# Substitutions in a minibinder against the hydrogenase maturation factor HypA

Target, HypA from the Terrabacteria group: MHELPITENILSIALKHAQAAGARRVTDIHIVLGKFSSIVDDSVQFYWDLISGGTICEGARLHFQRLTPRMRCQDCQHEFEVTGEIQPCPQCNSLNLTLLSGDEFYLESIEIER

Starting binder: SDEVEEIAQAKINLILDLFKDSKNIRLKIKIDLKEEDGKRKIRYIIRVKDGDEIEEFEFELEEN

Modelled complex:
Amino acid sequence: MHELPITENILSIALKHAQAAGARRVTDIHIVLGKFSSIVDDSVQFYWDLISGGTICEGARLHFQRLTPRMRCQDCQHEFEVTGEIQPCPQCNSLNLTLLSGDEFYLESIEIER
Amino acid sequence: SDEVEEIAQAKINLILDLFKDSKNIRLKIKIDLKEEDGKRKIRYIIRVKDGDEIEEFEFELEEN
Repeated sequence: MHELPITENILSIALKHAQAAGARRVTDIHIVLGKFSSIVDDSVQFYWDLISGGTICEGARLHFQRLTPRMRCQDCQHEFEVTGEIQPCPQCNSLNLTLLSGDEFYLESIEIER
Repeated sequence: SDEVEEIAQAKINLILDLFKDSKNIRLKIKIDLKEEDGKRKIRYIIRVKDGDEIEEFEFELEEN
């Protein structure tokens, strides 16, 4: 159920912009989410298949892009990518780190035919 | 917002008027949604295929 409200929100946003552009059909949906997000691609796809029926988004291909987290060391300002485990700054070994990106979830773009 | 949507429709329709005499056009639109400094930017990329020719138009609107 966690993915259902998010999938509904994506569909709502896609329909809004597609209708404003005079679309007859939405062919592609591009979704960006953080690599460590708890959102599961297959669950989003499952709910999409259920809720998009009868809309101009029916049958659209979903494209998921996972973003690798990026961190900044607050002690030396070095920026680096994190591959899955919390790690110290590779430059100065500090643990004083700030997340720059990688916790996102959003609709990046849609492609339509008119 | 409804204002942004109306402006987008108007701009797309103006682009389409350039091809009103063409018989075989295909229209694909990519709509990029970006957020910058707390503002939503919506970029429209309109690709018009008229026979063997492809023309591309682009505009951006800001929401918030």

All structures and binding effects reported here were computed rather than observed.

## p.Leu27Phe and p.Ile31Ala

Both substitutions lay in the binder's first strand. Leu27 had packed against target Arg114 and paired with its backbone; Ile31 had touched target His17 and Ile110, pairing with the latter's backbone. After the two changes, predicted affinity was much lower. No reliable pose emerged. Added bulk at 27 or lost packing at 31 could have been responsible, and the starting design remained the incumbent.

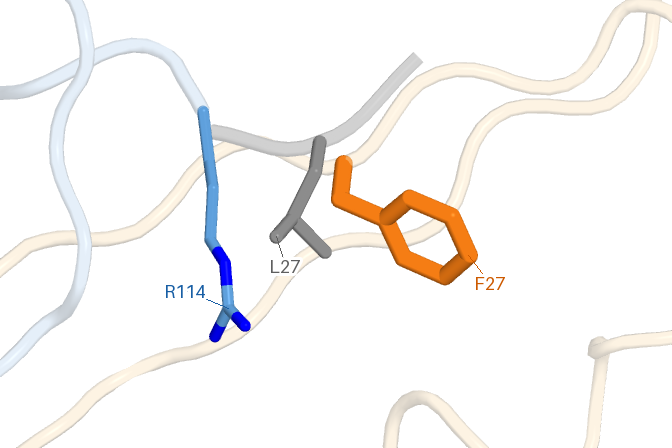
The p.Leu27Phe site beside target Arg114, overlaid on the earlier pose, with the old side chain gray, the new one orange and the target blue. In every panel, a dashed line is a polar contact in that particular model; some don't hold up in repeat predictions, and the text doesn't count them.

## p.Val4Leu

Val4, in the binder's first helix, had no consistent target contact. With leucine there, computed affinity fell. The complex could not be modelled with confidence, a result the contacts did not explain.

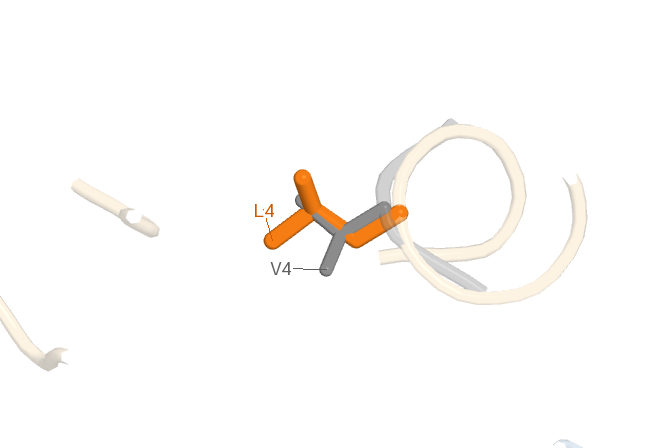
The p.Val4Leu site overlaid on the earlier pose, with no target residue close enough to draw.

## p.Glu5Asp

Binder Glu5, in the same helix, had packed against target Lys16 and Ala20 and formed a salt bridge with the lysine. The variant showed approximate parity with the incumbent in predicted affinity and was not retained. The shorter aspartate kept only the Ala20 contact, while binder Ile12 gained packing against target Arg114. The salt bridge appeared dispensable in this background.

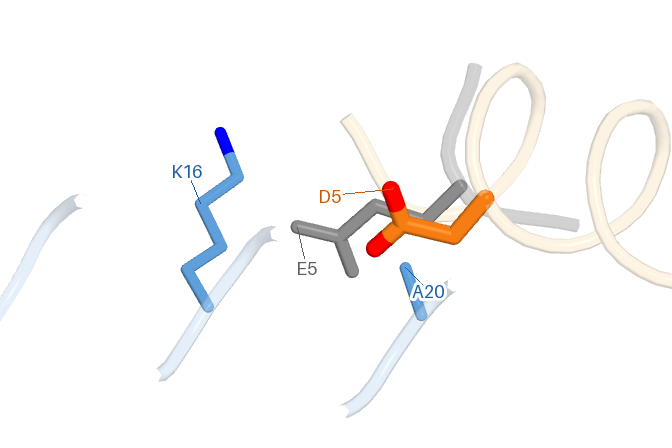
The p.Glu5Asp site with target Lys16 and Ala20.

## p.Glu5Arg and p.Ile29Leu

This variant reversed the charge facing target Lys16 and altered the binder's first strand at Ile29, which had packed and paired backbones with target Ile112. The combination was predicted to be detrimental to binding. Its pose was uncertain. Repulsion from the lysine and loss of a strand-favoring β-branched residue were both plausible causes.

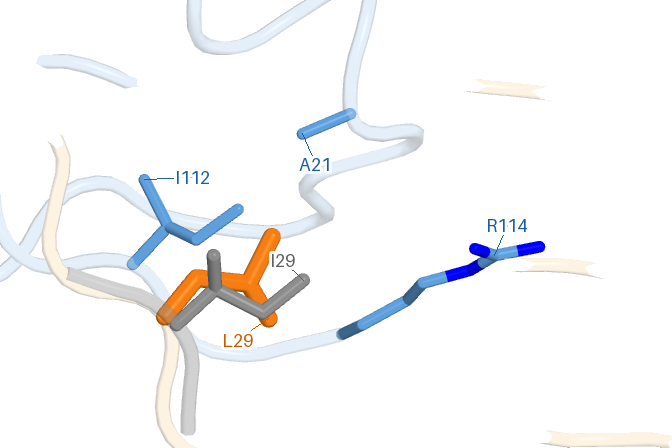
The p.Ile29Leu site overlaid on the earlier pose, with target Ala21, Ile112 and Arg114.

## p.Ile12Glu

Ile12 of the binder's first helix had rested against Ala21 of the target helix. The binder bearing glutamate underperformed the incumbent in the predictions. No dependable pose was obtained, possibly because a carboxylate is costly to bury against a methyl group.

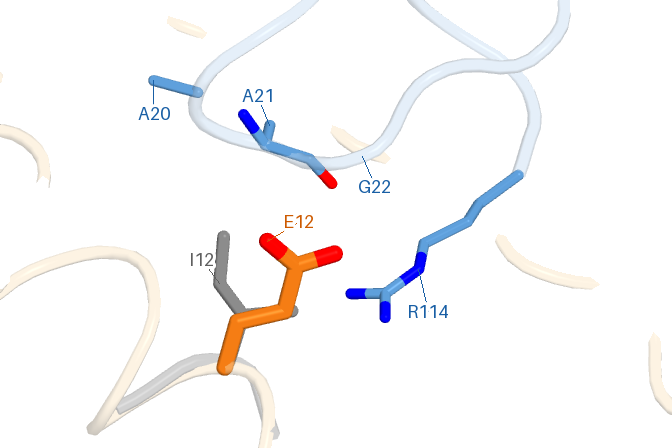
The p.Ile12Glu site overlaid on the earlier pose, with target Ala20, Ala21, Gly22 and Arg114.

## p.Leu16Ala and p.Leu27Gly

Both binder leucines had packed against target Arg114, Leu16 from the helix and Leu27 from the strand, where it also paired backbones. After their truncation, predicted affinity was about the same, and the incumbent stood. Ala16 only grazed the arginine, as Gly27 did target Ile112, Glu113 and Arg114. New contacts may have compensated: binder Ile12 reached Arg114, and binder Lys28 formed a hydrogen bond to target Thr27 and a salt bridge to target Asp28.

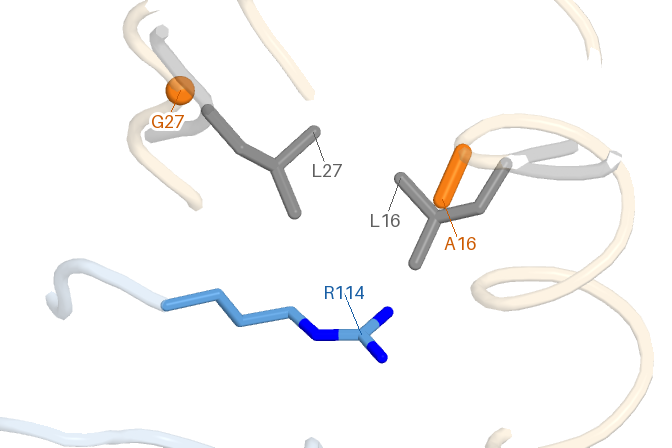
The p.Leu16Ala and p.Leu27Gly sites with target Arg114.

## p.Ile31Leu

Binder Ile31 had bridged the target's helix and strand, touching His17 and Ile110. When it became leucine, computed affinity fell. The variant could not be placed reliably. Since the two residues are isomers, this position probably depended on side-chain shape or strand preference as well as hydrophobicity.

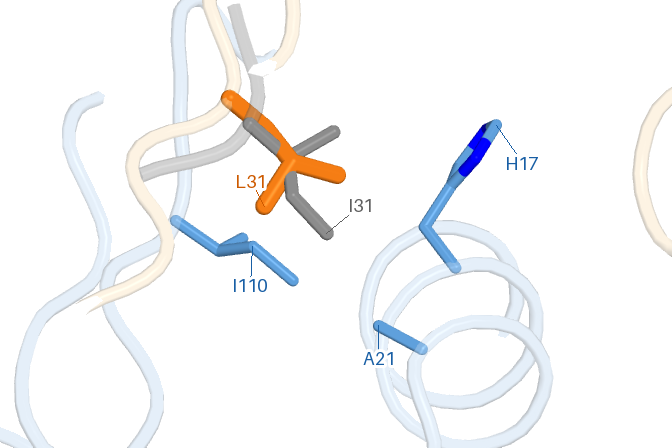
The p.Ile31Leu site overlaid on the earlier pose, with target His17, Ala21 and Ile110.

## p.Ile29Arg

Binder Ile29 had supplied both packing and backbone hydrogen bonds to target Ile112. With arginine, the binder showed a large predicted loss of affinity relative to the incumbent. No credible complex resulted, suggesting that a long, charged side chain did not fit this nonpolar site.

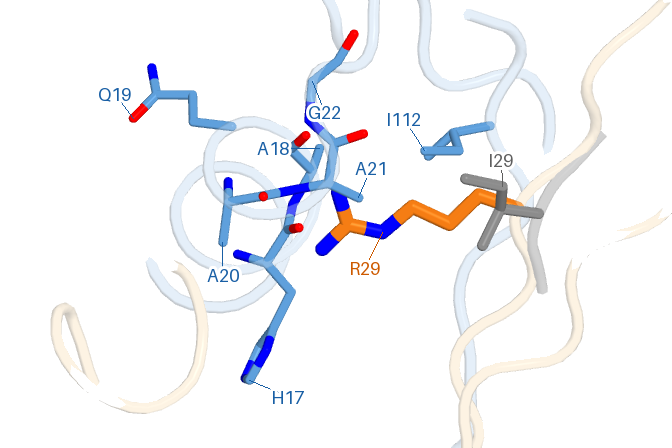
The p.Ile29Arg site overlaid on the earlier pose, with target His17 through Gly22 and Ile112.

## p.Asp2Asn

Asp2 lay in the binder's N-terminal loop, without a stable target contact. Replacing it with the neutral amide was predicted to benefit binding, and this variant became the incumbent. Asn2 made no stable contact either, so the interface offered no explanation.

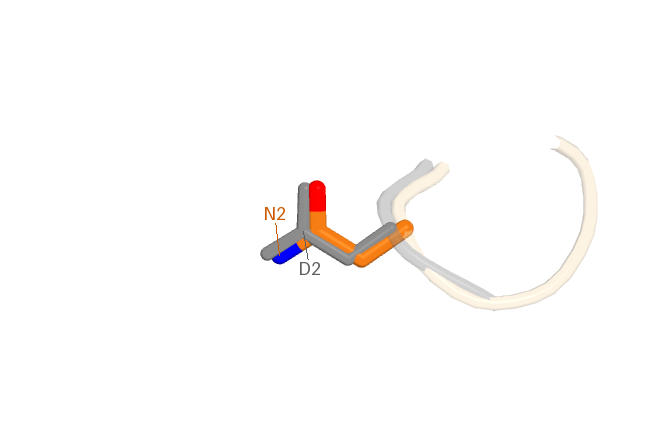
The p.Asp2Asn site, with no target residue close enough to draw.

## p.Asp32Glu

Asp32, in the binder's first strand, had only brushed target Glu108 and Ser109. The binder bearing glutamate outperformed the incumbent in the predictions and replaced it. Glu32 packed against Ser109, although binder Leu16 lost its packing on target Arg114. The extra methylene probably improved reach across the paired strands.

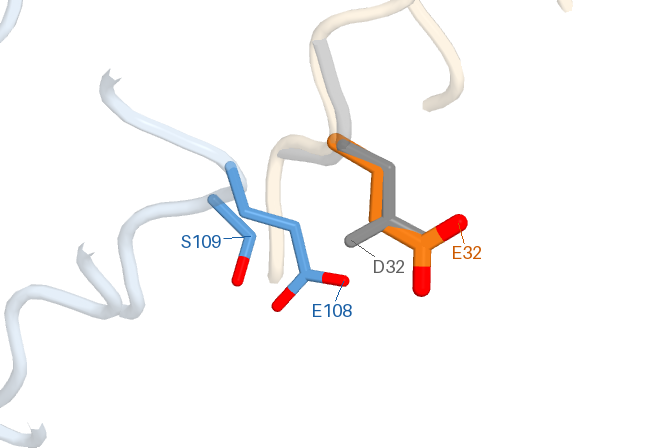
The p.Asp32Glu site with target Glu108 and Ser109.

## p.Glu5Asp with Asn2 and Glu32

In the updated incumbent, binder Glu5 packed only against target Ala20. After substitution with aspartate, predicted affinity was lower. Asp5 kept that contact, leaving the loss unexplained at the interface. Aspartate's poorer helix propensity may have contributed, but its earlier neutrality implied that any cost depended on background.

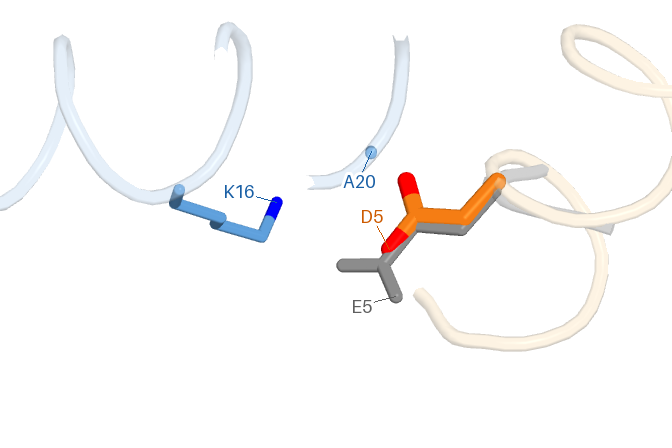
The p.Glu5Asp site in the updated binder, with target Lys16 and Ala20.

## p.Leu27Val and p.Ile54Val

Binder Leu27 had packed and paired with target Arg114, whereas Ile54, in the binder's third strand, had no persistent target contact. With both valines, computed affinity rose, and the variant became the incumbent. Val27 preserved both interactions, Val54 remained outside the interface, and binder Leu16 regained its packing on Arg114. Valine's strand preference may have helped at 27, but neither substitution was tested alone.

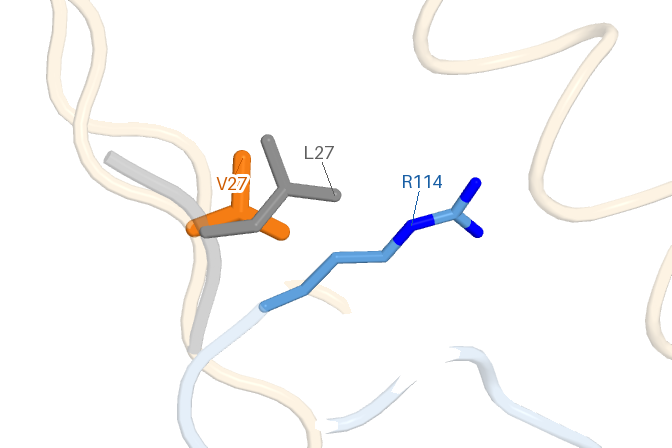
The p.Leu27Val site with target Arg114.

## p.Gln9Gly and p.Glu32Lys

In the incumbent, helical Gln9 lightly touched target Ala20, and Glu32 packed against target Ser109. The variant showed a large loss in predicted affinity. Its pose shifted: Gly9 still skimmed Ala20, but Lys32 had no steady partner, and binder Glu5 and Val27 lost their contacts with target Ala20 and Arg114, respectively. Binder Asn13 instead engaged target Ala20 and Ala21, and binder Asp17 formed a salt bridge with Arg114. Glycine may have loosened the helix, although this variant could not exclude the charge reversal as a cause.

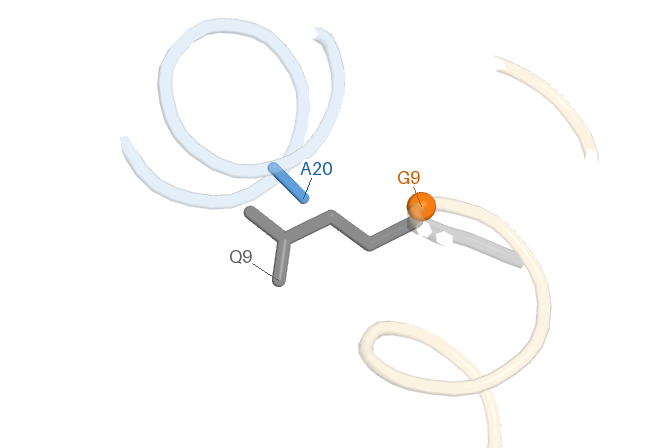
The p.Gln9Gly site with target Ala20, the earlier binder overlaid on the new pose.

## p.Ile31Ser

Binder Ile31 still packed against target His17 and Ile110 and paired with the Ile110 backbone. Serine was predicted to be highly detrimental to binding. The binder adopted a different pose, with Ser31 only glancing off target Glu108. A small polar residue presumably could not fill the space that even leucine had suited poorly.

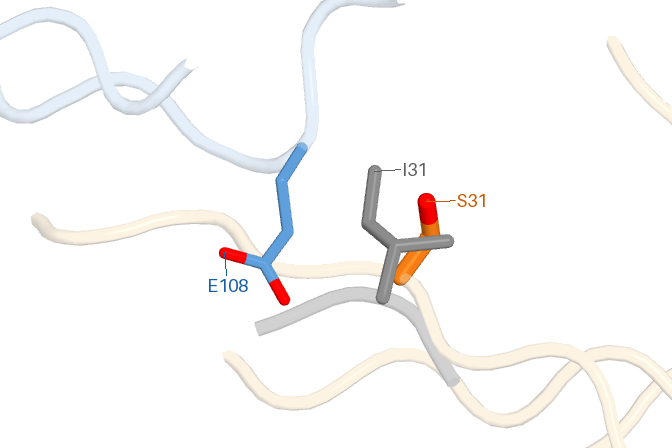
The p.Ile31Ser site with target Glu108, the earlier binder overlaid on the new pose.

## p.Glu32Lys

Binder Glu32, which lay against target Ser109, was here changed alone. The binder bearing lysine was predicted to perform like the incumbent and was not adopted. Lys32 also packed against Ser109, suggesting that length mattered more than charge. This implicated Gly9, alone or together with Lys32, in the earlier loss.

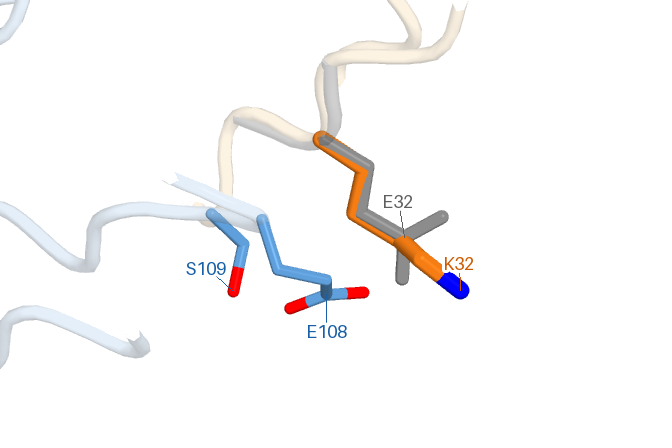
The p.Glu32Lys site with target Glu108 and Ser109.

## p.Asn13Leu

Asn13 of the binder's first helix had hydrogen-bonded to target Arg114. After substitution with leucine, predicted affinity was lower. The pose changed, leaving Leu13 in marginal contact with target Ala20. Leucine's side chain cannot form hydrogen bonds, so a polar contact that helped orient the helix was probably forfeited.

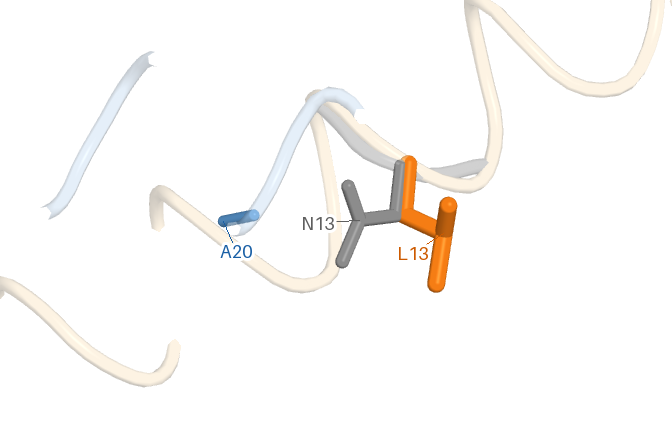
The p.Asn13Leu site with target Ala20, the earlier binder overlaid on the new pose.

## p.Gln9Ala and p.Ala10Leu

Binder Gln9 had made slight contact with target Ala20, and neighboring Ala10 had no regular target partner. With both substitutions, computed affinity held roughly steady, and the incumbent was kept. The pose nevertheless differed, with Ala9 brushing target Lys16 and Ala20 and Leu10 still unengaged. Both new residues favor helices, which may explain the contrast with the glycine variant.

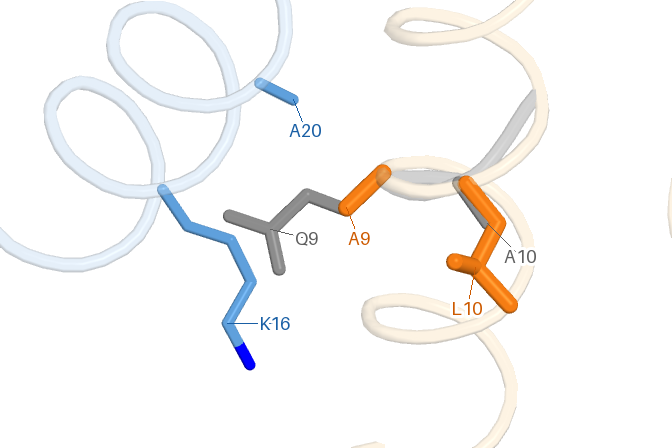
The p.Gln9Ala and p.Ala10Leu sites with target Lys16 and Ala20, the earlier binder overlaid on the new pose.

## p.Ile12Pro

Binder Ile12 now packed against both target Ala21 and Arg114. With proline, the binder showed a large predicted loss of affinity relative to the incumbent. Pro12 contacted target Ala20 and Ala21. Binder Leu16 and Asp17 formed new polar contacts with target Arg114, as did binder Glu63 with target Lys16. However, the Glu5 packing on Ala20, the Asn13 hydrogen bond and the Val27 packing on Arg114 disappeared. Proline probably distorted the helix while, like glutamate, removing isoleucine's nonpolar bulk.

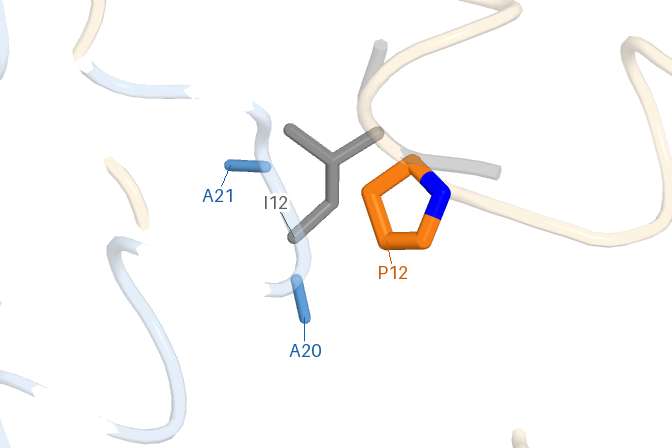
The p.Ile12Pro site with target Ala20 and Ala21, the earlier binder overlaid on the new pose.

## Final design and interface preferences

The best design carried p.Asp2Asn, p.Leu27Val, p.Asp32Glu and p.Ile54Val. It had a confidently modelled interface and was predicted to bind far better than the starting design.

Final binder: SNEVEEIAQAKINLILDLFKDSKNIRVKIKIELKEEDGKRKIRYIIRVKDGDEVEEFEFELEEN

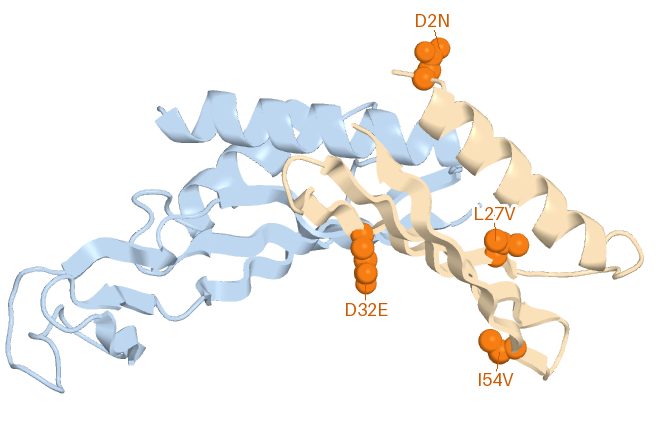
The final complex, with the target pale blue, the binder pale orange and the substituted side chains as orange spheres.

The predictions favored a binder strand paired along target Glu108 to Arg114 through backbone hydrogen bonds from Val27, Ile29, Ile31 and Leu33. Isoleucine was preferred at 29 and 31, against target Ile112, Ile110 and His17. Binder Leu33 and Ile42 also packed on His17 but were not varied. Position 27 accommodated a small residue, and position 32 favored a long side chain of either charge against target Ser109.

On the binder helix, the predictions favored nonpolar Ile12 against target Ala21 and Arg114, hydrogen-bonding Asn13 toward Arg114, and Glu5 near target Lys16 and Ala20. They argued against charge at 12 or 29, small polar or differently branched residues at 31, leucine at 13, and proline or, less certainly, glycine within the contacting helix.